Engineer: A phenylalanine sits among acidic residues at this site on bifunctional NMN adenylyltransferase/Nudix hydrolase.

The target is: MAVKEMLICPSCGHVIERYKNPVPTVDIIIEYAAGIVLVERKNPPYGWALPGGFVDYGETVEQAARREAGEETGLAIDDLRMFHVYSDPERDPRHHTITTVFVARGSGSLRAGDDAGGAGVFTQDALPEPIAFDHGRIISDYFSWKRGERRGMPCR

Our first template, a 66-residue minibinder, is: NEENIRVGAARLRAKFEPIKNSDLSPAEKRAAGQKFINRAQQKLDWGDIDEAIFQRRVRIIKEYLF

Predicted starting complex, target first:
Amino acid sequence: MAVKEMLICPSCGHVIERYKNPVPTVDIIIEYAAGIVLVERKNPPYGWALPGGFVDYGETVEQAARREAGEETGLAIDDLRMFHVYSDPERDPRHHTITTVFVARGSGSLRAGDDAGGAGVFTQDALPEPIAFDHGRIISDYFSWKRGERRGMPCR
Amino acid sequence: NEENIRVGAARLRAKFEPIKNSDLSPAEKRAAGQKFINRAQQKLDWGDIDEAIFQRRVRIIKEYLF
Repeated sequence: MAVKEMLICPSCGHVIERYKNPVPTVDIIIEYAAGIVLVERKNPPYGWALPGGFVDYGETVEQAARREAGEETGLAIDDLRMFHVYSDPERDPRHHTITTVFVARGSGSLRAGDDAGGAGVFTQDALPEPIAFDHGRIISDYFSWKRGERRGMPCR
Repeated sequence: NEENIRVGAARLRAKFEPIKNSDLSPAEKRAAGQKFINRAQQKLDWGDIDEAIFQRRVRIIKEYLF
């Protein structure tokens, strides 16, 4: 069933209704220098996360992935492949998000953005802690896929 | 840290420089600027950035596109 929320105009106090929809995001597993790229969050929820963010209105998910990778890591990405969609309503403690996850190859010089504590390259055996959102599950799925499904389709 | 702040500002300036120097009208540049402000505001509202980062990004956007 559709859910609505009420907003109050800050100028005049008039009540407006709008639909309360899930928010689309993207996250990118960037393969770089024999590992994957994670960024350290400076704000709650704290932890390490895949580079990613909101899909802007008028943008495809692929355009958002390229933009967010550059904004958060300074890297260009190539060989962009859709991996899987993660949509657990509780995956983001702040709001109901639906994320499209891509796998891509990164190039350039890795540098954290102003919204991160740092950026790093990690192998499966040396993943940092804690990992934010459901990104621990996403990364686990990715490595399982690489080990067992080198010629198969990504996880569905 | 101050290095990440400098890098973030440099990335924004590099993104906006082509738009600033384009043949878009002043009104079209302001419309693009407002779109970038809205994105920064959304990140602030969701807690992805803090107020200091938000104000810094808005200042750069206004410098280039307004």

Analyst: That is target Phe54, touched by the binder's second helix. Every structure and outcome here is predicted, and none is measured.

Engineer: What do the binder swaps p.Asn4Glu, p.Arg39Met and p.Arg57Gln do to affinity?

Analyst: They sharply reduce predicted affinity. No reliable pose emerges, but both arginines' salt bridges are forfeited: Arg39's to target Asp56 and Glu71, and Arg57's to target Asp114 and Asp115. This acidic surface probably misses those charges.

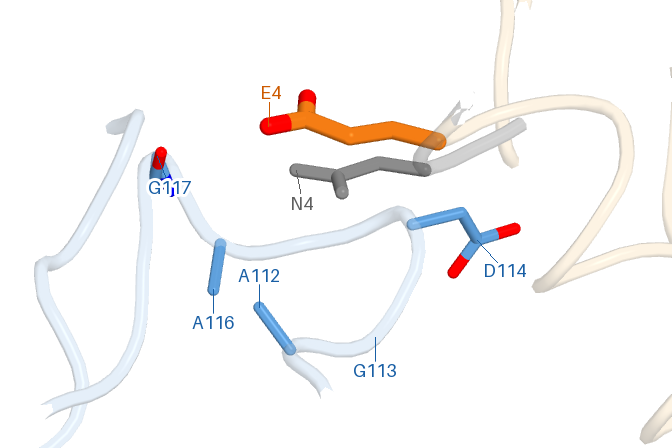
Swap p.Asn4Glu overlaid on the template's pose near target Asp114 and Ala116, with the old side chain gray, the new orange and target residues blue. In every panel, a dashed line is a polar contact in that particular model; the text follows the consensus of the predictions, so the two can differ.

Engineer: Do p.Lys15Arg, p.Arg39Lys, p.Trp46Tyr and p.Ile53Val improve binding?

Analyst: No, predicted binding stays about the same, so the template stands. Positions 15 and 39 still pair with target Glu71, Tyr46 lies against target Phe54, and Val53 still meets target Asp114. Similar chemistry seems to preserve the fit.

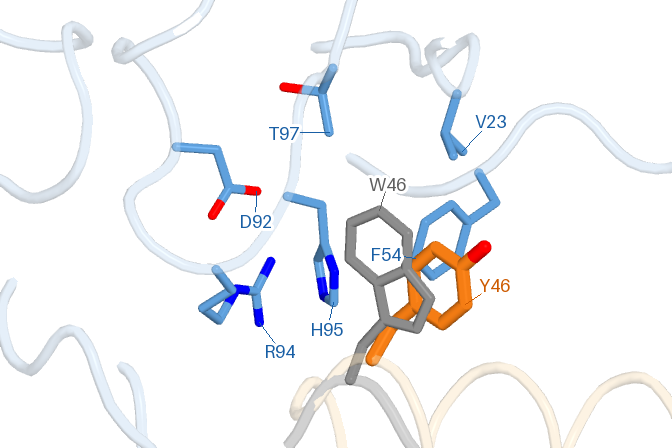
Swap p.Trp46Tyr among target Val23, Phe54 and His95.

Engineer: What is the net effect of p.Arg39His, p.Ile53Val and p.Arg57Gly?

Analyst: A large predicted loss, with placement uncertain. Val53 is tolerated in the previous trial, so suspicion falls on removing the two salt-bridging arginines. Glycine may also loosen the third helix.

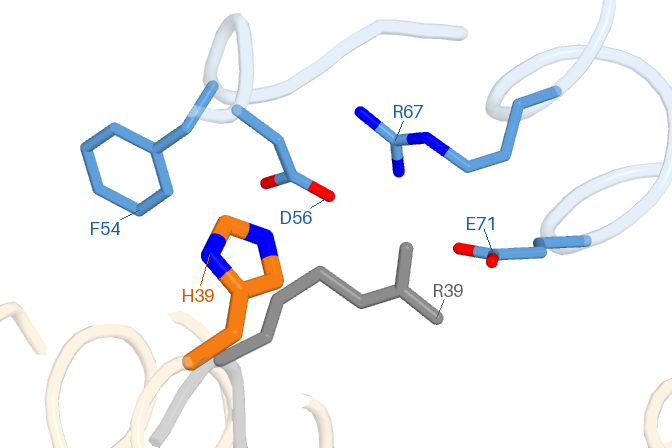
Swap p.Arg39His overlaid on the template's pose near target Asp56 and Glu71.

Engineer: How do p.Lys15Leu, p.Lys43Phe and p.Ile53Leu affect affinity?

Analyst: Modelled affinity drops steeply, and the pose is unreliable. In the template, both lysines pair with target Glu71, and Lys43 also with target Glu68. Hydrophobic replacements cannot make those bridges.

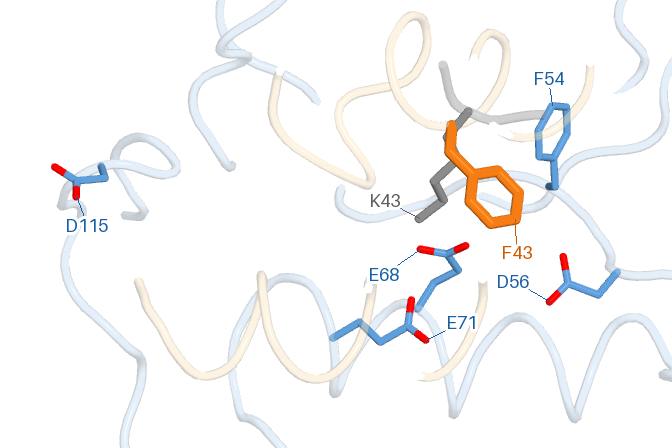
Swap p.Lys43Phe near target Phe54, Glu68 and Glu71.

Engineer: Does it bind better with p.Asn4Tyr, p.Arg11Lys and p.Asp50Asn?

Analyst: No, it is predicted to bind worse, with new contacts uncertain. On the first helix, Asn4 hydrogen-bonds to the target backbone at Ala116, and Arg11 at Glu71 and Arg111. Lysine keeps the charge but may not span both sites as arginine's forked tip does.

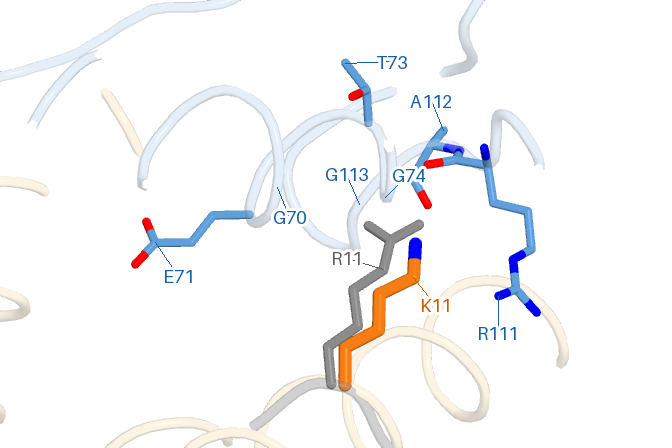
Swap p.Arg11Lys overlaid on the template's pose near target Glu71 and Arg111.

Engineer: What is the net result of p.Lys15His, p.Trp46Lys and p.Arg57Lys?

Analyst: A large computed loss, without a dependable pose. Binder Trp46 fills a pocket of target Val23, Phe54, Arg94, His95 and Thr97. A flexible, charged lysine probably replaces that ring poorly, though the other swaps also disturb salt bridges.

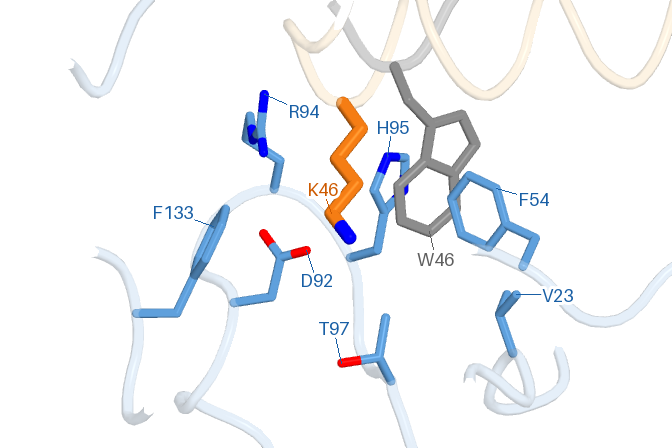
Swap p.Trp46Lys near target Phe54, Arg94 and His95.

Engineer: What happens to affinity with p.Val7Asp, p.Lys35Ala and p.Trp46Asn?

Analyst: It is expected to fall greatly. The new contacts are unclear, but small polar residues replace Trp46 in the pocket and Val7 against target Arg111, plausibly costing packing at both.

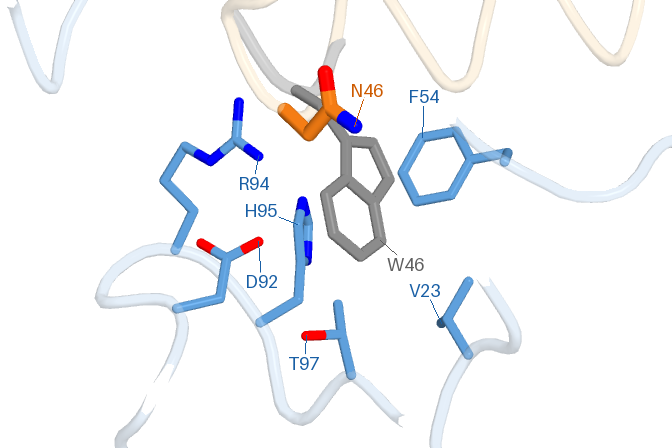
Swap p.Trp46Asn near target Val23, Phe54 and Thr97.

Engineer: Do p.Gln42Arg, p.Ala52Glu and p.Ile53Val strengthen binding?

Analyst: Yes, predicted binding goes up, and all three enter the template. Arg42 keeps glutamine's contact with target Phe54, adding a salt bridge to target Asp56 and a hydrogen bond to the neighbouring Val55 backbone. Glu52 has no lasting contact, and Val53 stays against target Asp114. The added bonds may help, but no swap is isolated.

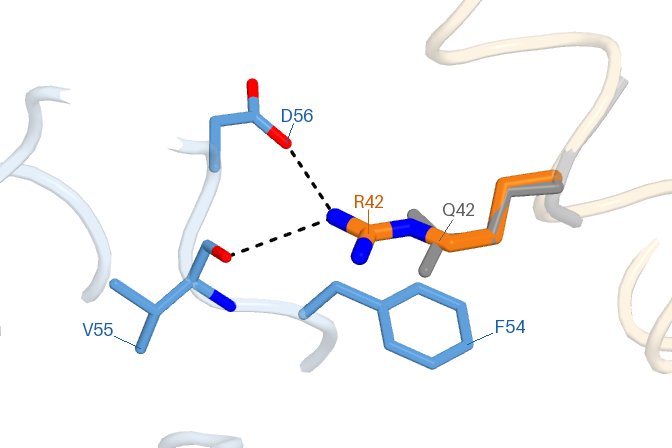
Swap p.Gln42Arg beside target Phe54, Val55 and Asp56.

Engineer: What is the net change with p.Arg39Trp, p.Arg42Tyr and p.Trp46Tyr?

Analyst: A large predicted loss against the new template, with no settled pose. Tyr46 is tolerated earlier, so the likelier cause is trading both partners of target Asp56 for bulky neutral rings.

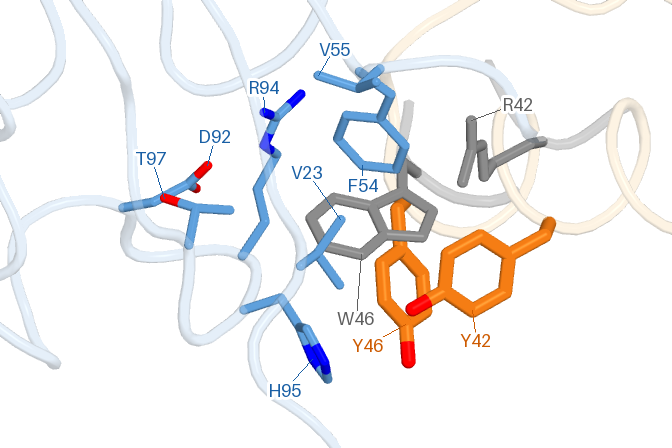
Swaps p.Trp46Tyr and p.Arg42Tyr near target Phe54, Val55 and His95.

Engineer: What do p.Asn4Ala, p.Val7Arg, p.Trp46Asn and p.Gln55Glu do to affinity?

Analyst: They greatly reduce modelled affinity, leaving the pose unresolved. The pocket again loses its ring, and binder Arg7 might repel target Arg111, where valine rests.

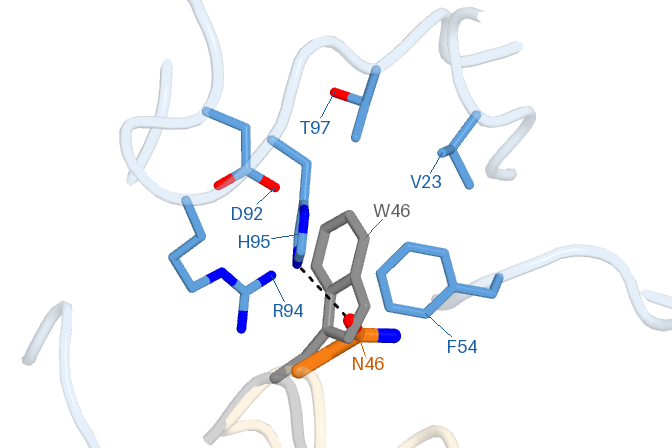
Swap p.Trp46Asn near target Phe54, Arg94 and His95.

Engineer: Is binding better with p.Lys15Ser, p.Arg39Tyr, p.Trp46Phe and p.Val58Lys?

Analyst: Yes, computed binding rises, and the template takes all four. Tyr39 gives up arginine's salt bridges but lies against target Phe54, Asp56, Arg67 and Glu71, hydrogen-bonding to the last two. That may relieve repulsion from Arg67. Phe46 fills the pocket and adds a backbone hydrogen bond with target His95. Ser15 loses the bridge to target Glu71, and Lys58 makes no stable contact. Credit belongs to the set.

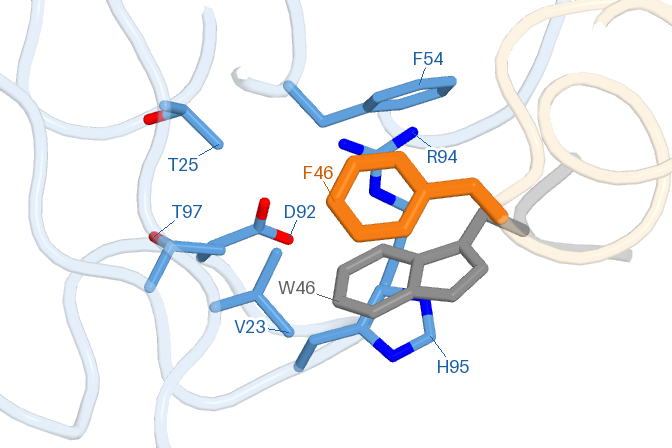
Swap p.Trp46Phe among target Val23, Phe54, Arg94 and His95.

Engineer: What is the overall effect of p.Arg42Phe, p.Phe46Tyr and p.Val53Tyr?

Analyst: A large predicted loss, with no trustworthy pose. Phe42 cannot keep arginine's bridge to target Asp56, and Tyr53 may be too bulky for valine's place against target Asp114.

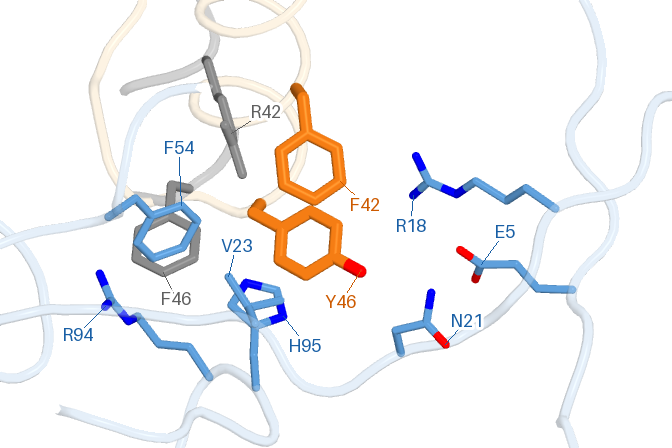
Swaps p.Phe46Tyr and p.Arg42Phe near target Val23, Phe54 and His95.

Engineer: How does affinity respond to p.Phe16Leu, p.Arg30Glu and p.Gln41Arg?

Analyst: Predicted affinity rises, and these join the template. None of these positions steadily touches the target, before or after. Binder Phe46 gains contact with target Thr25 while binder Asn4 loses target Gly113, but the contacts do not really explain the gain.

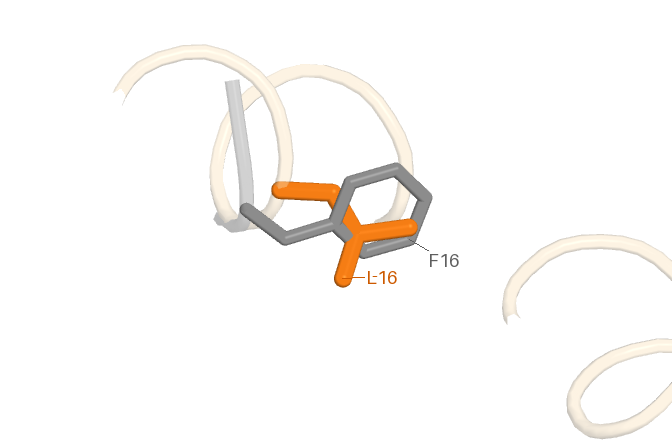
Swap p.Phe16Leu, with no target residue close enough to draw.

Engineer: Do p.Ser15Arg, p.Lys35Arg, p.Tyr39Arg and p.Glu52Ala help binding?

Analyst: No, modelled binding is worse. Arg15 bridges to target Glu71, and Arg39 and Arg42 to target Asp56. However, Arg39 loses tyrosine's hydrogen bonds and brings positive charge beside target Arg67, while binder Phe46 loses some pocket contacts. Extra salt bridges apparently do not compensate.

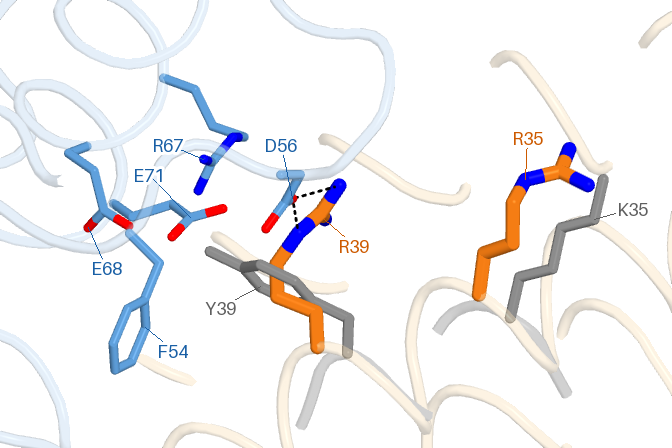
Swaps p.Tyr39Arg and p.Lys35Arg with target Asp56, Arg67 and Glu71.

Engineer: What is the net effect of p.Ile5Leu, p.Arg11Phe, p.Tyr39Glu and p.Val53Ile?

Analyst: A large computed loss. Phe11 packs against the target but lacks arginine's hydrogen bonds to its backbone at Glu71, Thr73 and Arg111. Glu39 replaces tyrosine's ring with a negative charge beside target Asp56. Either could hurt, whereas Leu5 and Ile53 keep the old contacts.

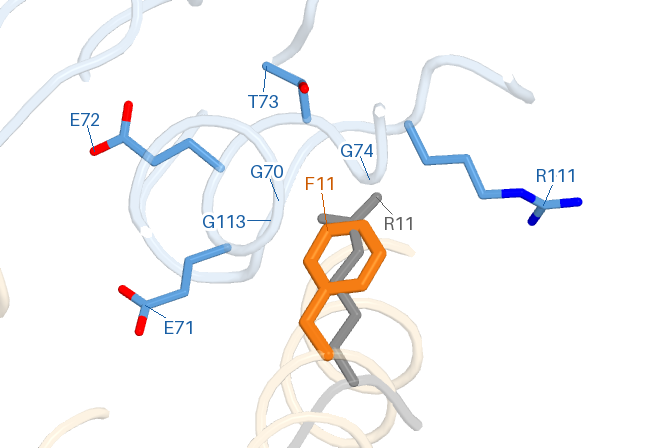
Swap p.Arg11Phe beside target Glu71, Thr73 and Arg111.

Engineer: What do p.Arg11Tyr, p.Arg42Leu and p.Ile49Leu do to affinity?

Analyst: Expected affinity falls sharply, and placement is uncertain. Ile49 only grazes the target, so losing Arg11's hydrogen bonds or Arg42's fit against target Phe54 seems more important.

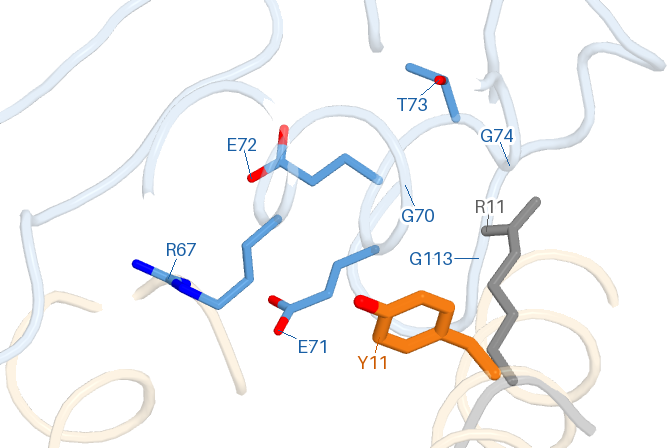
Swap p.Arg11Tyr overlaid on the template's pose near target Glu71 and Thr73.

Engineer: Does binding improve with p.Glu3Tyr, p.Lys43Leu, p.Ile49His and p.Arg57Trp?

Analyst: No, it is predicted to be far worse, with no clear pose. Lost salt bridges are a plausible cause: Glu3 to target Arg111, Lys43 to target Glu68 and Glu71, and Arg57 to target Asp114.

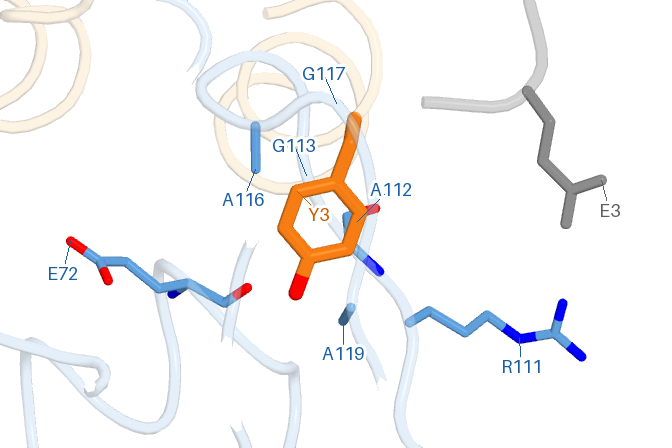
Swap p.Glu3Tyr overlaid on the template's pose near target Arg111.

Engineer: What is the net result of p.Gly8Ser, p.Arg11Gly and p.Asp45Leu?

Analyst: A large modelled loss, with new contacts unresolved. Gly8 and Asp45 only brush the target, so removing Arg11's hold on the target backbone is the leading suspect.

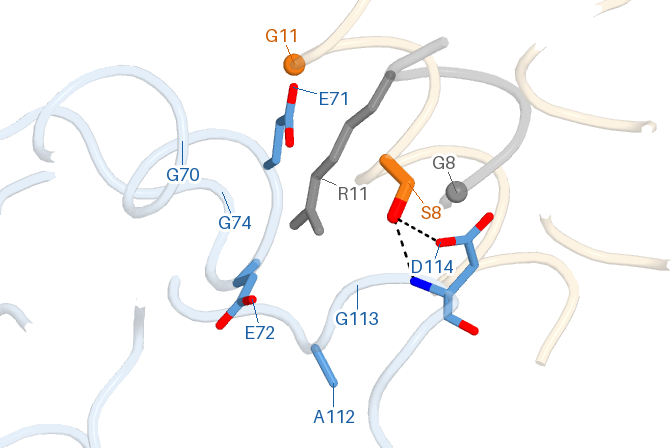
Swaps p.Arg11Gly and p.Gly8Ser near target Glu71, Gly113 and Asp114.

Engineer: Which design comes out best?

Analyst: The template from trial 13, which also carries the swaps of trials 8 and 11. It is predicted to bind far better than the start.

Its sequence is: NEENIRVGAARLRASLEPIKNSDLSPAEKEAAGQKFINYARRKLDFGDIDEEVFQRRKRIIKEYLF

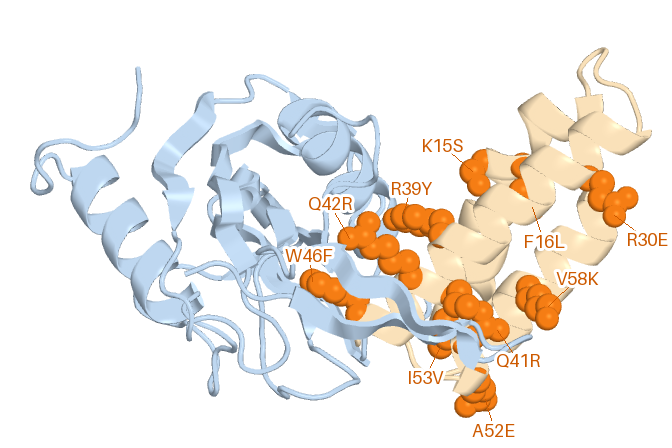
The whole final complex, target pale blue and binder pale orange, with side chains that differ from the start as orange spheres.

Engineer: So what does this target want from a binder?

Analyst: The predictions favor a second helix gathered around target Phe54. That means an aromatic ring at binder position 46, phenylalanine in the best design, and a neutral, hydrogen-bonding Tyr39 where target Arg67 meets acidic neighbours. Binder Arg42 and Lys43 add packing and positive charge, with Lys43 reaching target Glu68 and Glu71.

On the flanks, they favor Asn4 and Arg11 for bonding to the target backbone, and a modest aliphatic residue at 53 plus Arg57 against target Asp114. Binder Asp48 pairs with target Arg41 and Arg94, though no trial tests it.

Because the swaps come in groups, individual preferences remain inferences. Still, the predictions argue against a nonaromatic polar residue at 46, an acid at 39, hydrophobic replacements at 42 or 43, and giving up Arg11 or Arg57.